Editing a nanobody against carbamoyl-phosphate synthase

The binder covered a patch of strands and loops on a bacterial glutamine-hydrolyzing carbamoyl-phosphate synthase, where aromatic and aliphatic side chains lay among aspartates and lysines. It was a nanobody of 123 residues, numbered here sequentially along the chain, as is the target. All structures were computed, and each outcome came from comparing predicted interfaces, with nothing measured.

Target sequence: MTATNGPGDPEPCDYAITAIREILARRVPIFGICLGHQLLALASGARTMKMKFGHHGANHPVKDLQTGQVLITSQNHGFAVDADTLPANLLATHVSLFDGSLQGLARSDLPAFSFQGHPEASPGPHDIAYLFDRFVKMMQDEKAKHAQTH

Starting binder: QLQLVETGGGLVKPGGSLRLSCVVSGFTFDNYVDAWVRQAPGKELEWVSTILDEDNFTYYEDSVRGRFTISTDNAKNTLYLQMSSLKPEDTAVYYCARYAIRAGGTRSGSGPWGQGTQVTVSS

Here is the predicted structure of the unmutated complex.
């Protein structure tokens, strides 16, 4: 499942947070995008914080901590996941080279990860295509685990 | 407590050069990122350049690539931005920032913003 929404305070989205927790409990793969990134963090027990300036525009540099690759993204958000509140099973996967904010997360215990940037951005809409490939691989791996246990 | 003080701004003509300095104090991180950002009058903050401490990799926004050079002097805890071929559109307040990039994140909402140094490019 992929989840994405526009800007706004994610903490009042109780219904969406509860739904994501139910999906996580079933071990259904999740890729959270934009608002979905923040909701995955909240569903995992992290908090969000209001940013002093927010991120609004193109040309936002993001580093993938796993690959070392730098991505240029489009951002439109006034809240961020508060890195100081990450539980042990929620790992940072991407960080902003603009201000060091969290830009991607993964559950170490469940098939779920997230990315803050918007896929519609030019000149970088294809920059995050590899994350969709990563999600497809995650779904295939979960299906194989079920086949092994039968 | 991390403190950042930017200096070196001023008024220059188009085509001129300036070197901005950022002295960092009250800080002991081992793994960090240094960045310059800027804000033109009435606009959002925009990224200018980033240097990674461990790898000394440098990254530039497209409009400044080839004209600006980011560097550090770790012995002096100082970050620099050498600006050349300045254009009127480079007019802005320039801020420096330093962040940790490890798990656990950074206090990004409080971290990058010194007082800034004004750069004005005008004929």
């Amino acid at each position: 499942m992929t989840a994405t929404n526009g800007p706004g305070d994610p903490e009042p989205c109780d219904y969406a947070i509860t739904a994501i927790r139910e999906i996580l409990a079933r071990r259904v793969p999740i890729f959270g995008i934009c608002l979905g990134h923040q909701l995955l963090a909240l569903a995992s027990g992290a908090r969000t914080m209001k940013m002093k300036f927010g991120h609004h525009g193109a040309n936002h540099p993001v580093k993938d901590l796993q690959t070392g690759q730098v991505l240029i993204t489009s951002q439109n958000h006034g809240f961020a996941v508060d890195a100081d509140t990450l539980p042990a099973n929620l790992l940072a996967t991407h960080v902003s080279l603009f201000d060091g904010s969290l830009q991607g997360l993964a559950r170490s215990d469940l098939p779920a990860f997230s990315f803050q940037g918007h896929p519609e951005a030019s000149p970088g809409p294809h920059d995050i295509a590899y994350l969709f490939d990563r999600f497809v691989k995650m779904m295939q791996d979960e299906k194989a685990k079920h086949a092994q246990t039968h | 407590q991390l403190q950042l003080v930017e200096t070196g701004g001023g008024l220059v003509k188009p085509g001129g050069s300036l070197r901005l300095s950022c002295v960092v104090s009250g800080f002991t991180f081992d793994n960090y990122v240094d960045a310059w950002v800027r804000q033109a009058p009435g606009k959002e903050l925009e990224w200018v350049s980033t240097i990674l401490d461990e790898d000394n990799f440098t990254y530039y926004e497209d409009s400044v690539r080839g004209r600006f050079t980011i560097s550090t002097d770790n012995a002096k805890n100082t970050l620099y931005l050498q600006m050349s071929s300045l254009k009127p559109e480079d007019t802005a307040v320039y801020y420096c920032a330093r962040y940790a990039i490890r798990a656990g994140g950074t206090r990004s909402g409080s971290g990058p913003w010194g007082q800034g140094t004004q750069v004005t490019v005008s004929s």

Each mutant was made from, and compared with, the best design so far, called the parent sequence.

1. Y99S+R107K changed the binder's CDR3 loop, where Tyr99 lay against target Asp99 and Gly100, and Arg107 grazed target Asp84. The predicted outcome for binding was a decline. The mutant could not be placed reliably, so its contacts were unknown. Losing the aromatic ring may have removed useful packing.

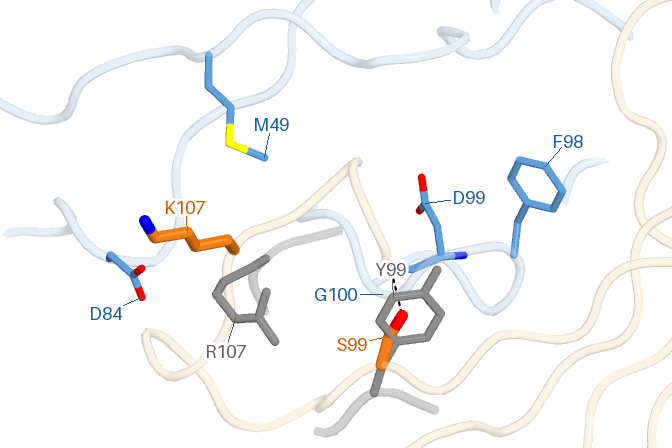
Y99S+R107K near target Asp84, Asp99 and Gly100, with old side chains in gray, new ones in orange and target residues in blue. These views use one predicted model apiece and draw its polar contacts as dashes; the description keeps to bonds found in a majority of the models.

2. A35V+Y99T enlarged CDR1 Ala35, which brushed target Leu97 and Phe98, and again replaced the ring beside target Asp99 and Gly100. After these edits, the binder was predicted to hold on more loosely than the parent sequence. No dependable pose emerged. Threonine, like serine, was perhaps too small and polar to stand in for the ring, though the valine could also have contributed.

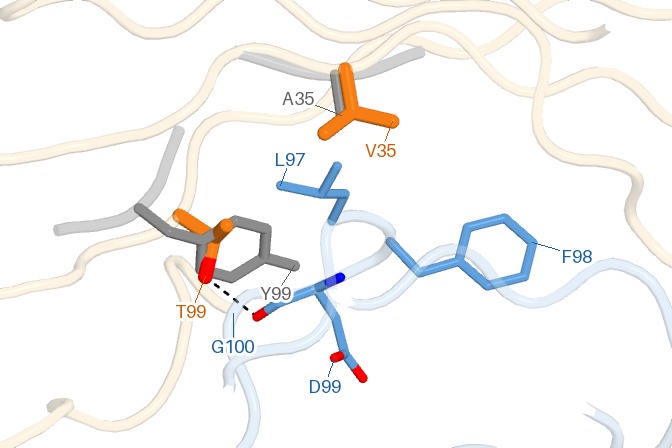
A35V+Y99T beside target Leu97, Phe98, Asp99 and Gly100.

3. I101Y+G109M added bulk to CDR3, where Ile101 rested on target Val95 and Gly109 skimmed target Met49 and Lys52. Following these edits, predicted binding was reduced. The placement was uncertain. One possibility was that tyrosine fitted poorly in the space isoleucine had occupied.

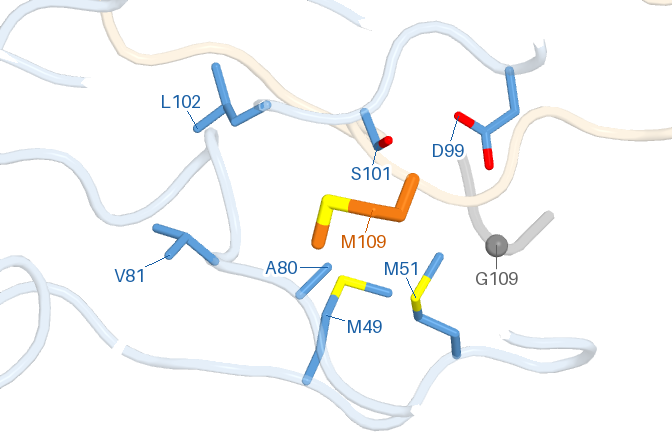
G109M, laid onto the parent's pose, near target Met49, Met51 and Ala80.

4. V33K+L52Q+S108H altered every CDR. Binder Val33 had no lasting contact, Leu52 leaned on target Lys63, and Ser108 on target Ser101. The combination was of note because it impaired modelled binding. Without a trustworthy pose, the loss could not be traced to any one edit.

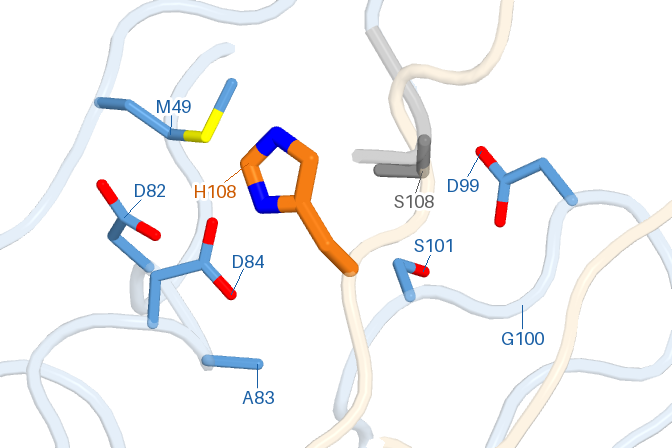
S108H, laid onto the parent's pose, near target Asp99, Gly100 and Ser101.

5. Y99H+T106H put histidines in place of CDR3 Tyr99 and Thr106, both of which met target Gly100. The modelled interface was plausibly less stable, and its geometry was unresolved. Histidine kept a ring at binder position 99, but a smaller, more polar one that may have packed less well.

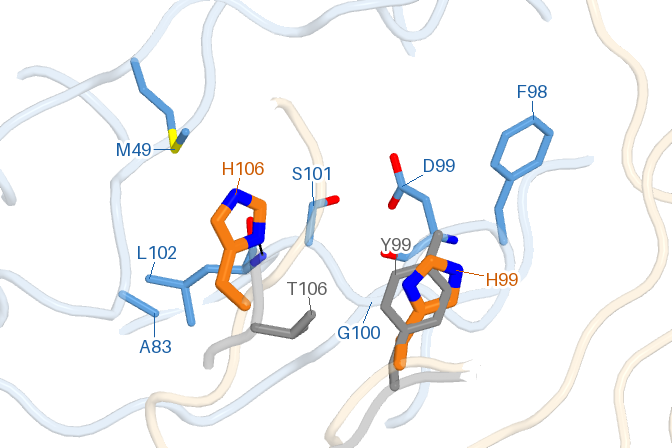
Y99H+T106H beside target Phe98, Asp99, Gly100 and Ser101.

6. D55E+Y59F+G109R changed CDR2 Tyr59, which lay on target Val70 and Leu97. It also changed binder Asp55, at the edge of target Lys63, and Gly109, at the edge of target Met49 and Lys52. The computed outcome was a decline in binding. No reliable contacts were available to distinguish the effects of the longer acid, the missing hydroxyl and the added positive charge.

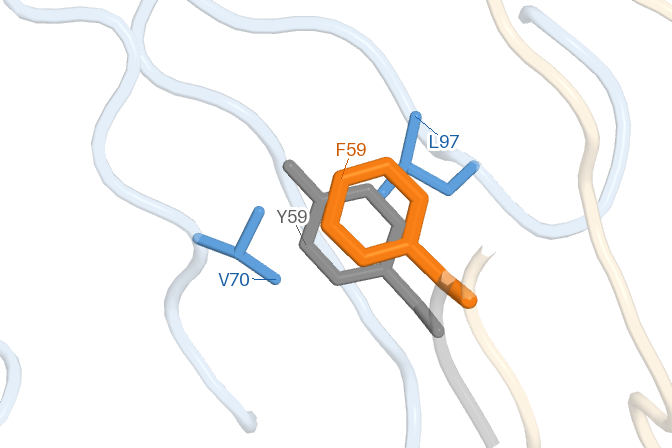
Y59F next to target Val70 and Leu97.

7. Y59T+Y99D replaced the binder tyrosines that covered target Val70 and Leu97 and target Asp99 and Gly100, respectively. Afterward, the binder's predicted grip was looser than that of the parent sequence. It had no settled placement. Both edits gave up aromatic surface, and the new aspartate may also have been repelled by target Asp99.

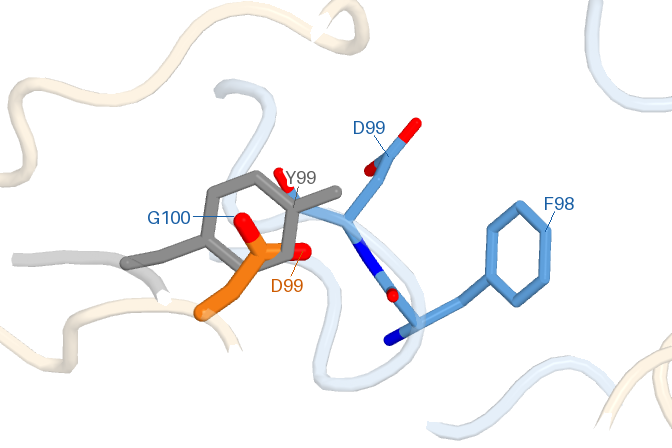
Y99D next to target Phe98, Asp99 and Gly100.

8. G105F+R107T edited CDR3 Gly105 and Arg107, which only just reached target Ala83 and Asp84, respectively. Following this change, computed binding was reduced. The pose was too uncertain to explain why, although losing a flexible glycine or a positive charge near an aspartate could have mattered.

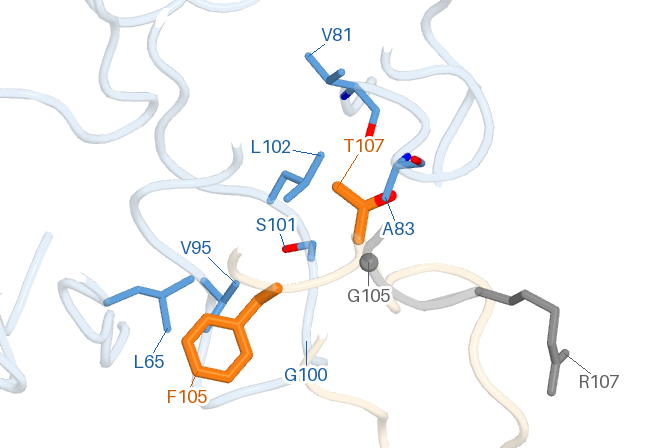
G105F+R107T, laid onto the parent's pose, near target Ala83, Val95 and Leu102.

9. G104P+S108G stiffened CDR3 at Gly104, which grazed target Ala83, and removed the Ser108 side chain from beside target Ser101. The pair merited a look because it impaired predicted binding. The mutant could not be positioned with confidence, leaving the cause open. The starting design remained the parent sequence.

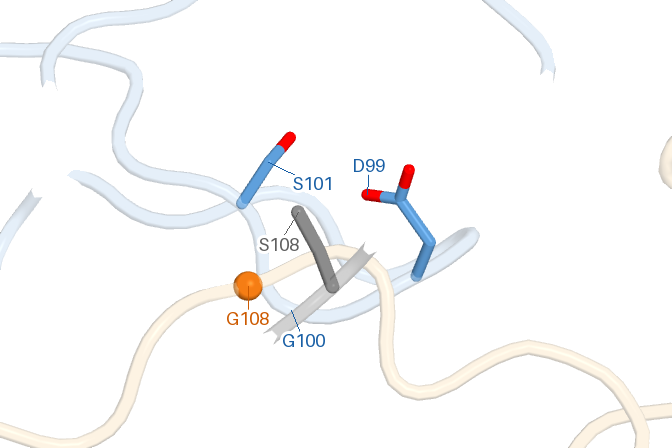
S108G beside target Asp99, Gly100 and Ser101.

10. Y99F+T106S took the hydroxyl from binder Tyr99, against target Asp99 and Gly100, and a methyl from Thr106, against target Gly100. The modelled interface was plausibly more stable, and this mutant became the parent sequence. Binder Phe99 now lay along target Leu97, Phe98, Asp99 and Gly100, while Ser106 only brushed target Asp99. Binder Leu45 also reached target Phe98, and Leu52 reached target Leu97. A large nonpolar ring probably suited this partly hydrophobic loop, consistent with the losses seen with serine, threonine, histidine and aspartate, but Y99F was never tested alone.

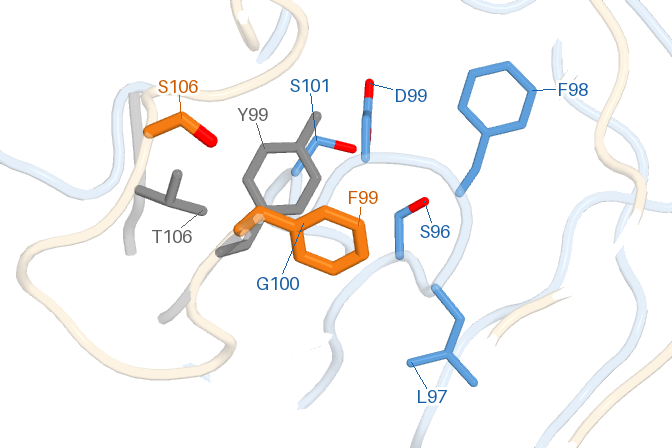
Y99F+T106S along the target segment from Ser96 to Ser101.

11. G104P+G105S+G109L replaced three CDR3 glycines. In the parent sequence, Gly104 and Gly105 had no persistent contact, and Gly109 skimmed target Met51, Lys52, Phe53 and Asp99. The predicted outcome was an improvement, and all three edits were carried forward. Binder Pro104 settled against target Ala92, Val95 and Leu102. Leu109 nestled against target Met49, Met51 and Ala80, and its backbone hydrogen-bonded to that of target Lys52. Binder Ser105 merely grazed target Ala83 and Asp84, while Ser106 gained hydrogen bonds to target Asp84 and Ile101 reached target Lys63. Binder Trp113 lost its contact with target Phe98. The gain likely came from covering hydrophobic surface that glycine had left bare, perhaps helped by a stiffer loop.

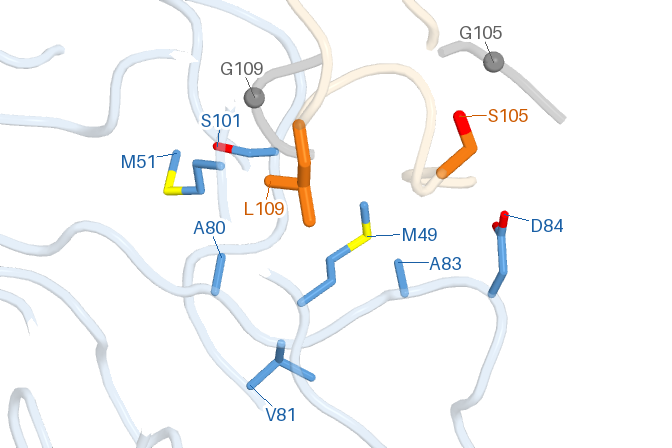
G105S+G109L near target Met49, Met51, Ala80, Ala83 and Asp84.

12. I101P+S108G+S110G also changed CDR3. Ile101 lay on target Lys63 and Val95, and Ser110 brushed target Lys52. Ser108 hydrogen-bonded to the backbone of target Asp99 and Gly100 and rested on target Gly100 and Ser101. After these edits, the binder was expected to hold on about as tightly as the parent sequence, which was retained. Pro101 only skimmed target Leu65 and Val95, Gly108 kept no stable contact, and the hydrogen bonds to target Asp84 and Lys52 disappeared. New ones joined binder Gly110 to target Asp99, Ser105 to target Gly100, and Ser106 to target Ala83. These gains and losses may have cancelled.

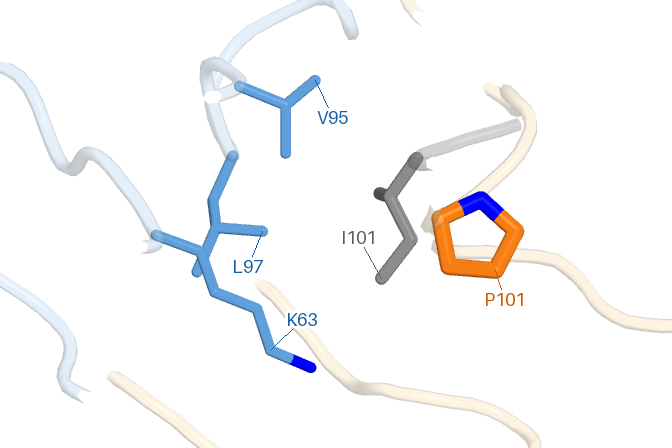
I101P near target Lys63, Val95 and Leu97.

13. S106H+L109V enlarged binder Ser106, which hydrogen-bonded to target Asp84, and shortened Leu109, which sat against target Met49, Met51 and Ala80. Following these edits, predicted binding was reduced. His106 still hydrogen-bonded, to target Asp82 and Asp84, and touched target Met49. Val109 kept target Met49 and Ala80 and added Ser101, but lost Met51 and the backbone bond to Lys52. Valine was possibly too short for this patch, though histidine may have shared the cost.

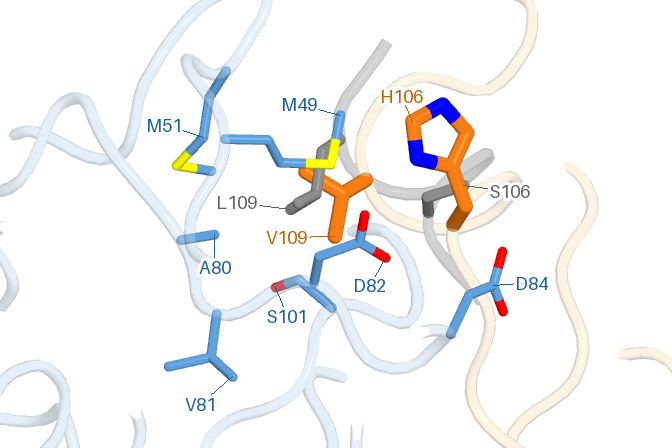
S106H+L109V near target Met49, Met51, Ala80, Asp82 and Asp84.

14. P104G+L109G restored glycine where binder Pro104 covered target Ala92, Val95 and Leu102, and where Leu109 covered target Met49, Met51 and Ala80. The mutant was informative because it impaired modelled binding. Both glycines made only glancing contacts, and binder Ser106 lost its hydrogen bonds to target Asp84. A new salt bridge from binder Arg107 to that aspartate did not make up the difference. Because Ser105 stayed in place, the result supported a contribution from the proline and leucine as a pair.

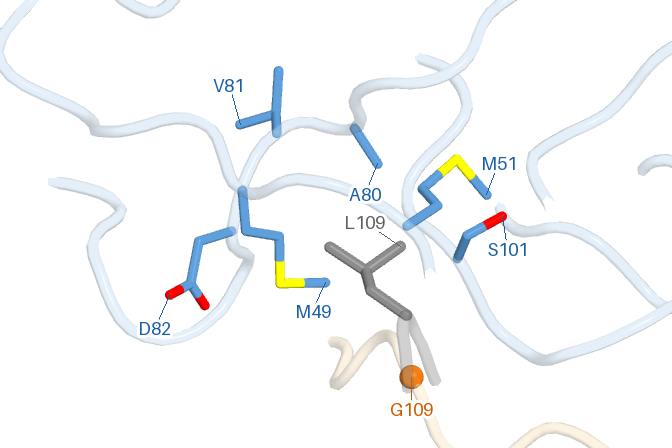
L109G near target Met49, Met51 and Ala80.

15. L52W+I101Y put large aromatics at CDR2 Leu52, which touched target Leu97, and CDR3 Ile101, which touched target Lys63 and Val95. The modelled interface was plausibly far less stable. Trp52 spread across target Lys63, Leu65, Val95 and Leu97, while Tyr101 scarcely reached target Leu65. Backbone hydrogen bonds from binder Ser106 to target Asp84 and from Leu109 to target Lys52 were lost. The two rings may have competed for the same space and displaced CDR3, outweighing the tryptophan's broader contact.

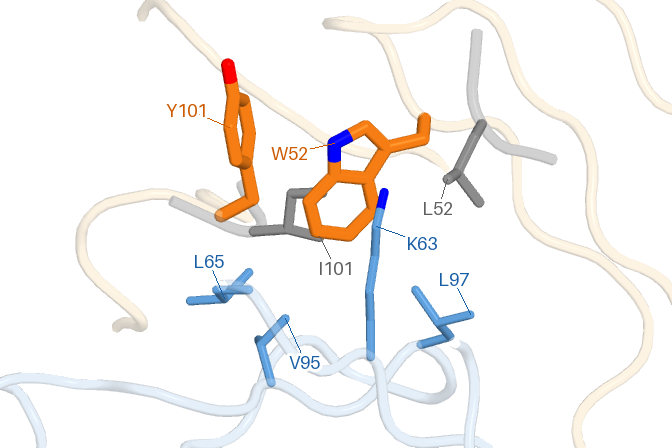
L52W+I101Y near target Lys63, Leu65, Val95 and Leu97.

16. N56G+I101P changed CDR2 Asn56, which had no lasting contact, and CDR3 Ile101, still against target Lys63 and Val95. The predicted outcome for binding was an improvement, and both edits were kept. Gly56 likewise made no steady contact, and Pro101 only brushed target Leu65 and Val95. Binder Arg102 came to rest on target Leu65, while Glu61 lost a hydrogen bond to target Asn59. The contacts did not clearly explain the gain, which may have reflected a change in the shape of either loop.

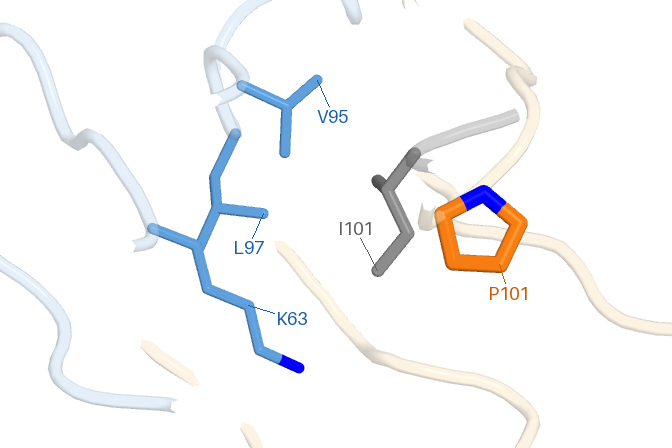
I101P beside target Lys63, Val95 and Leu97.

Mutant 16 was the best design overall, with a confidently modelled interface and far better predicted binding than the start. It carried N56G+Y99F+I101P+G104P+G105S+T106S+G109L.

Final binder: QLQLVETGGGLVKPGGSLRLSCVVSGFTFDNYVDAWVRQAPGKELEWVSTILDEDGFTYYEDSVRGRFTISTDNAKNTLYLQMSSLKPEDTAVYYCARFAPRAPSSRSLSGPWGQGTQVTVSS

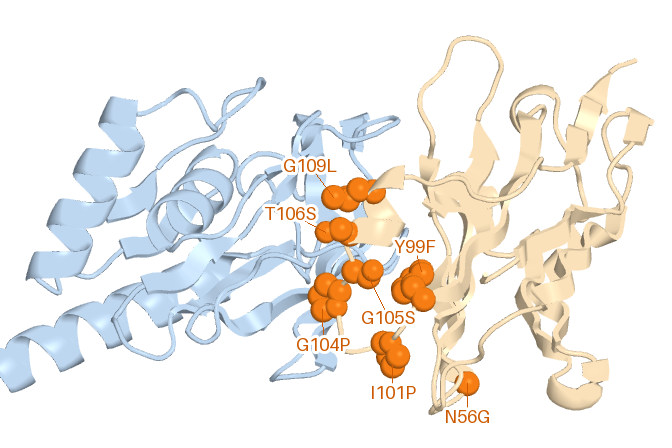
The final complex, with the target in pale blue, the binder in pale orange and side chains that differ from the start as orange spheres.

The predictions favored a binder that covered the target's hydrophobic spots with well-sized nonpolar side chains. In CDR3, that meant Phe99 along the target loop from Leu97 to Gly100, Pro104 on target Ala92, Val95 and Leu102, and Leu109 on target Met49, Met51 and Ala80. Small polar residues suited the surface between them, with binder Ser106 hydrogen-bonding to target Asp82, Ala83 and Asp84, and Ser108 to the backbone of target Asp99 and Gly100. Unchanged residues carried much of the rest: binder Val37 and Trp47 on target Phe98, binder Leu45 and Pro112 on target Phe53, and binder Thr50, Leu52 and Tyr59 on target Leu97.

The predictions disfavored binders with smaller, more polar or acidic residues at 99, histidine at 106, or tyrosine at 101, especially alongside tryptophan at 52. At binder position 109, mutants that introduced glycine, valine, methionine or arginine all fell behind their parent sequences. Since every mutant combined edits, these preferences for single positions remained inferences.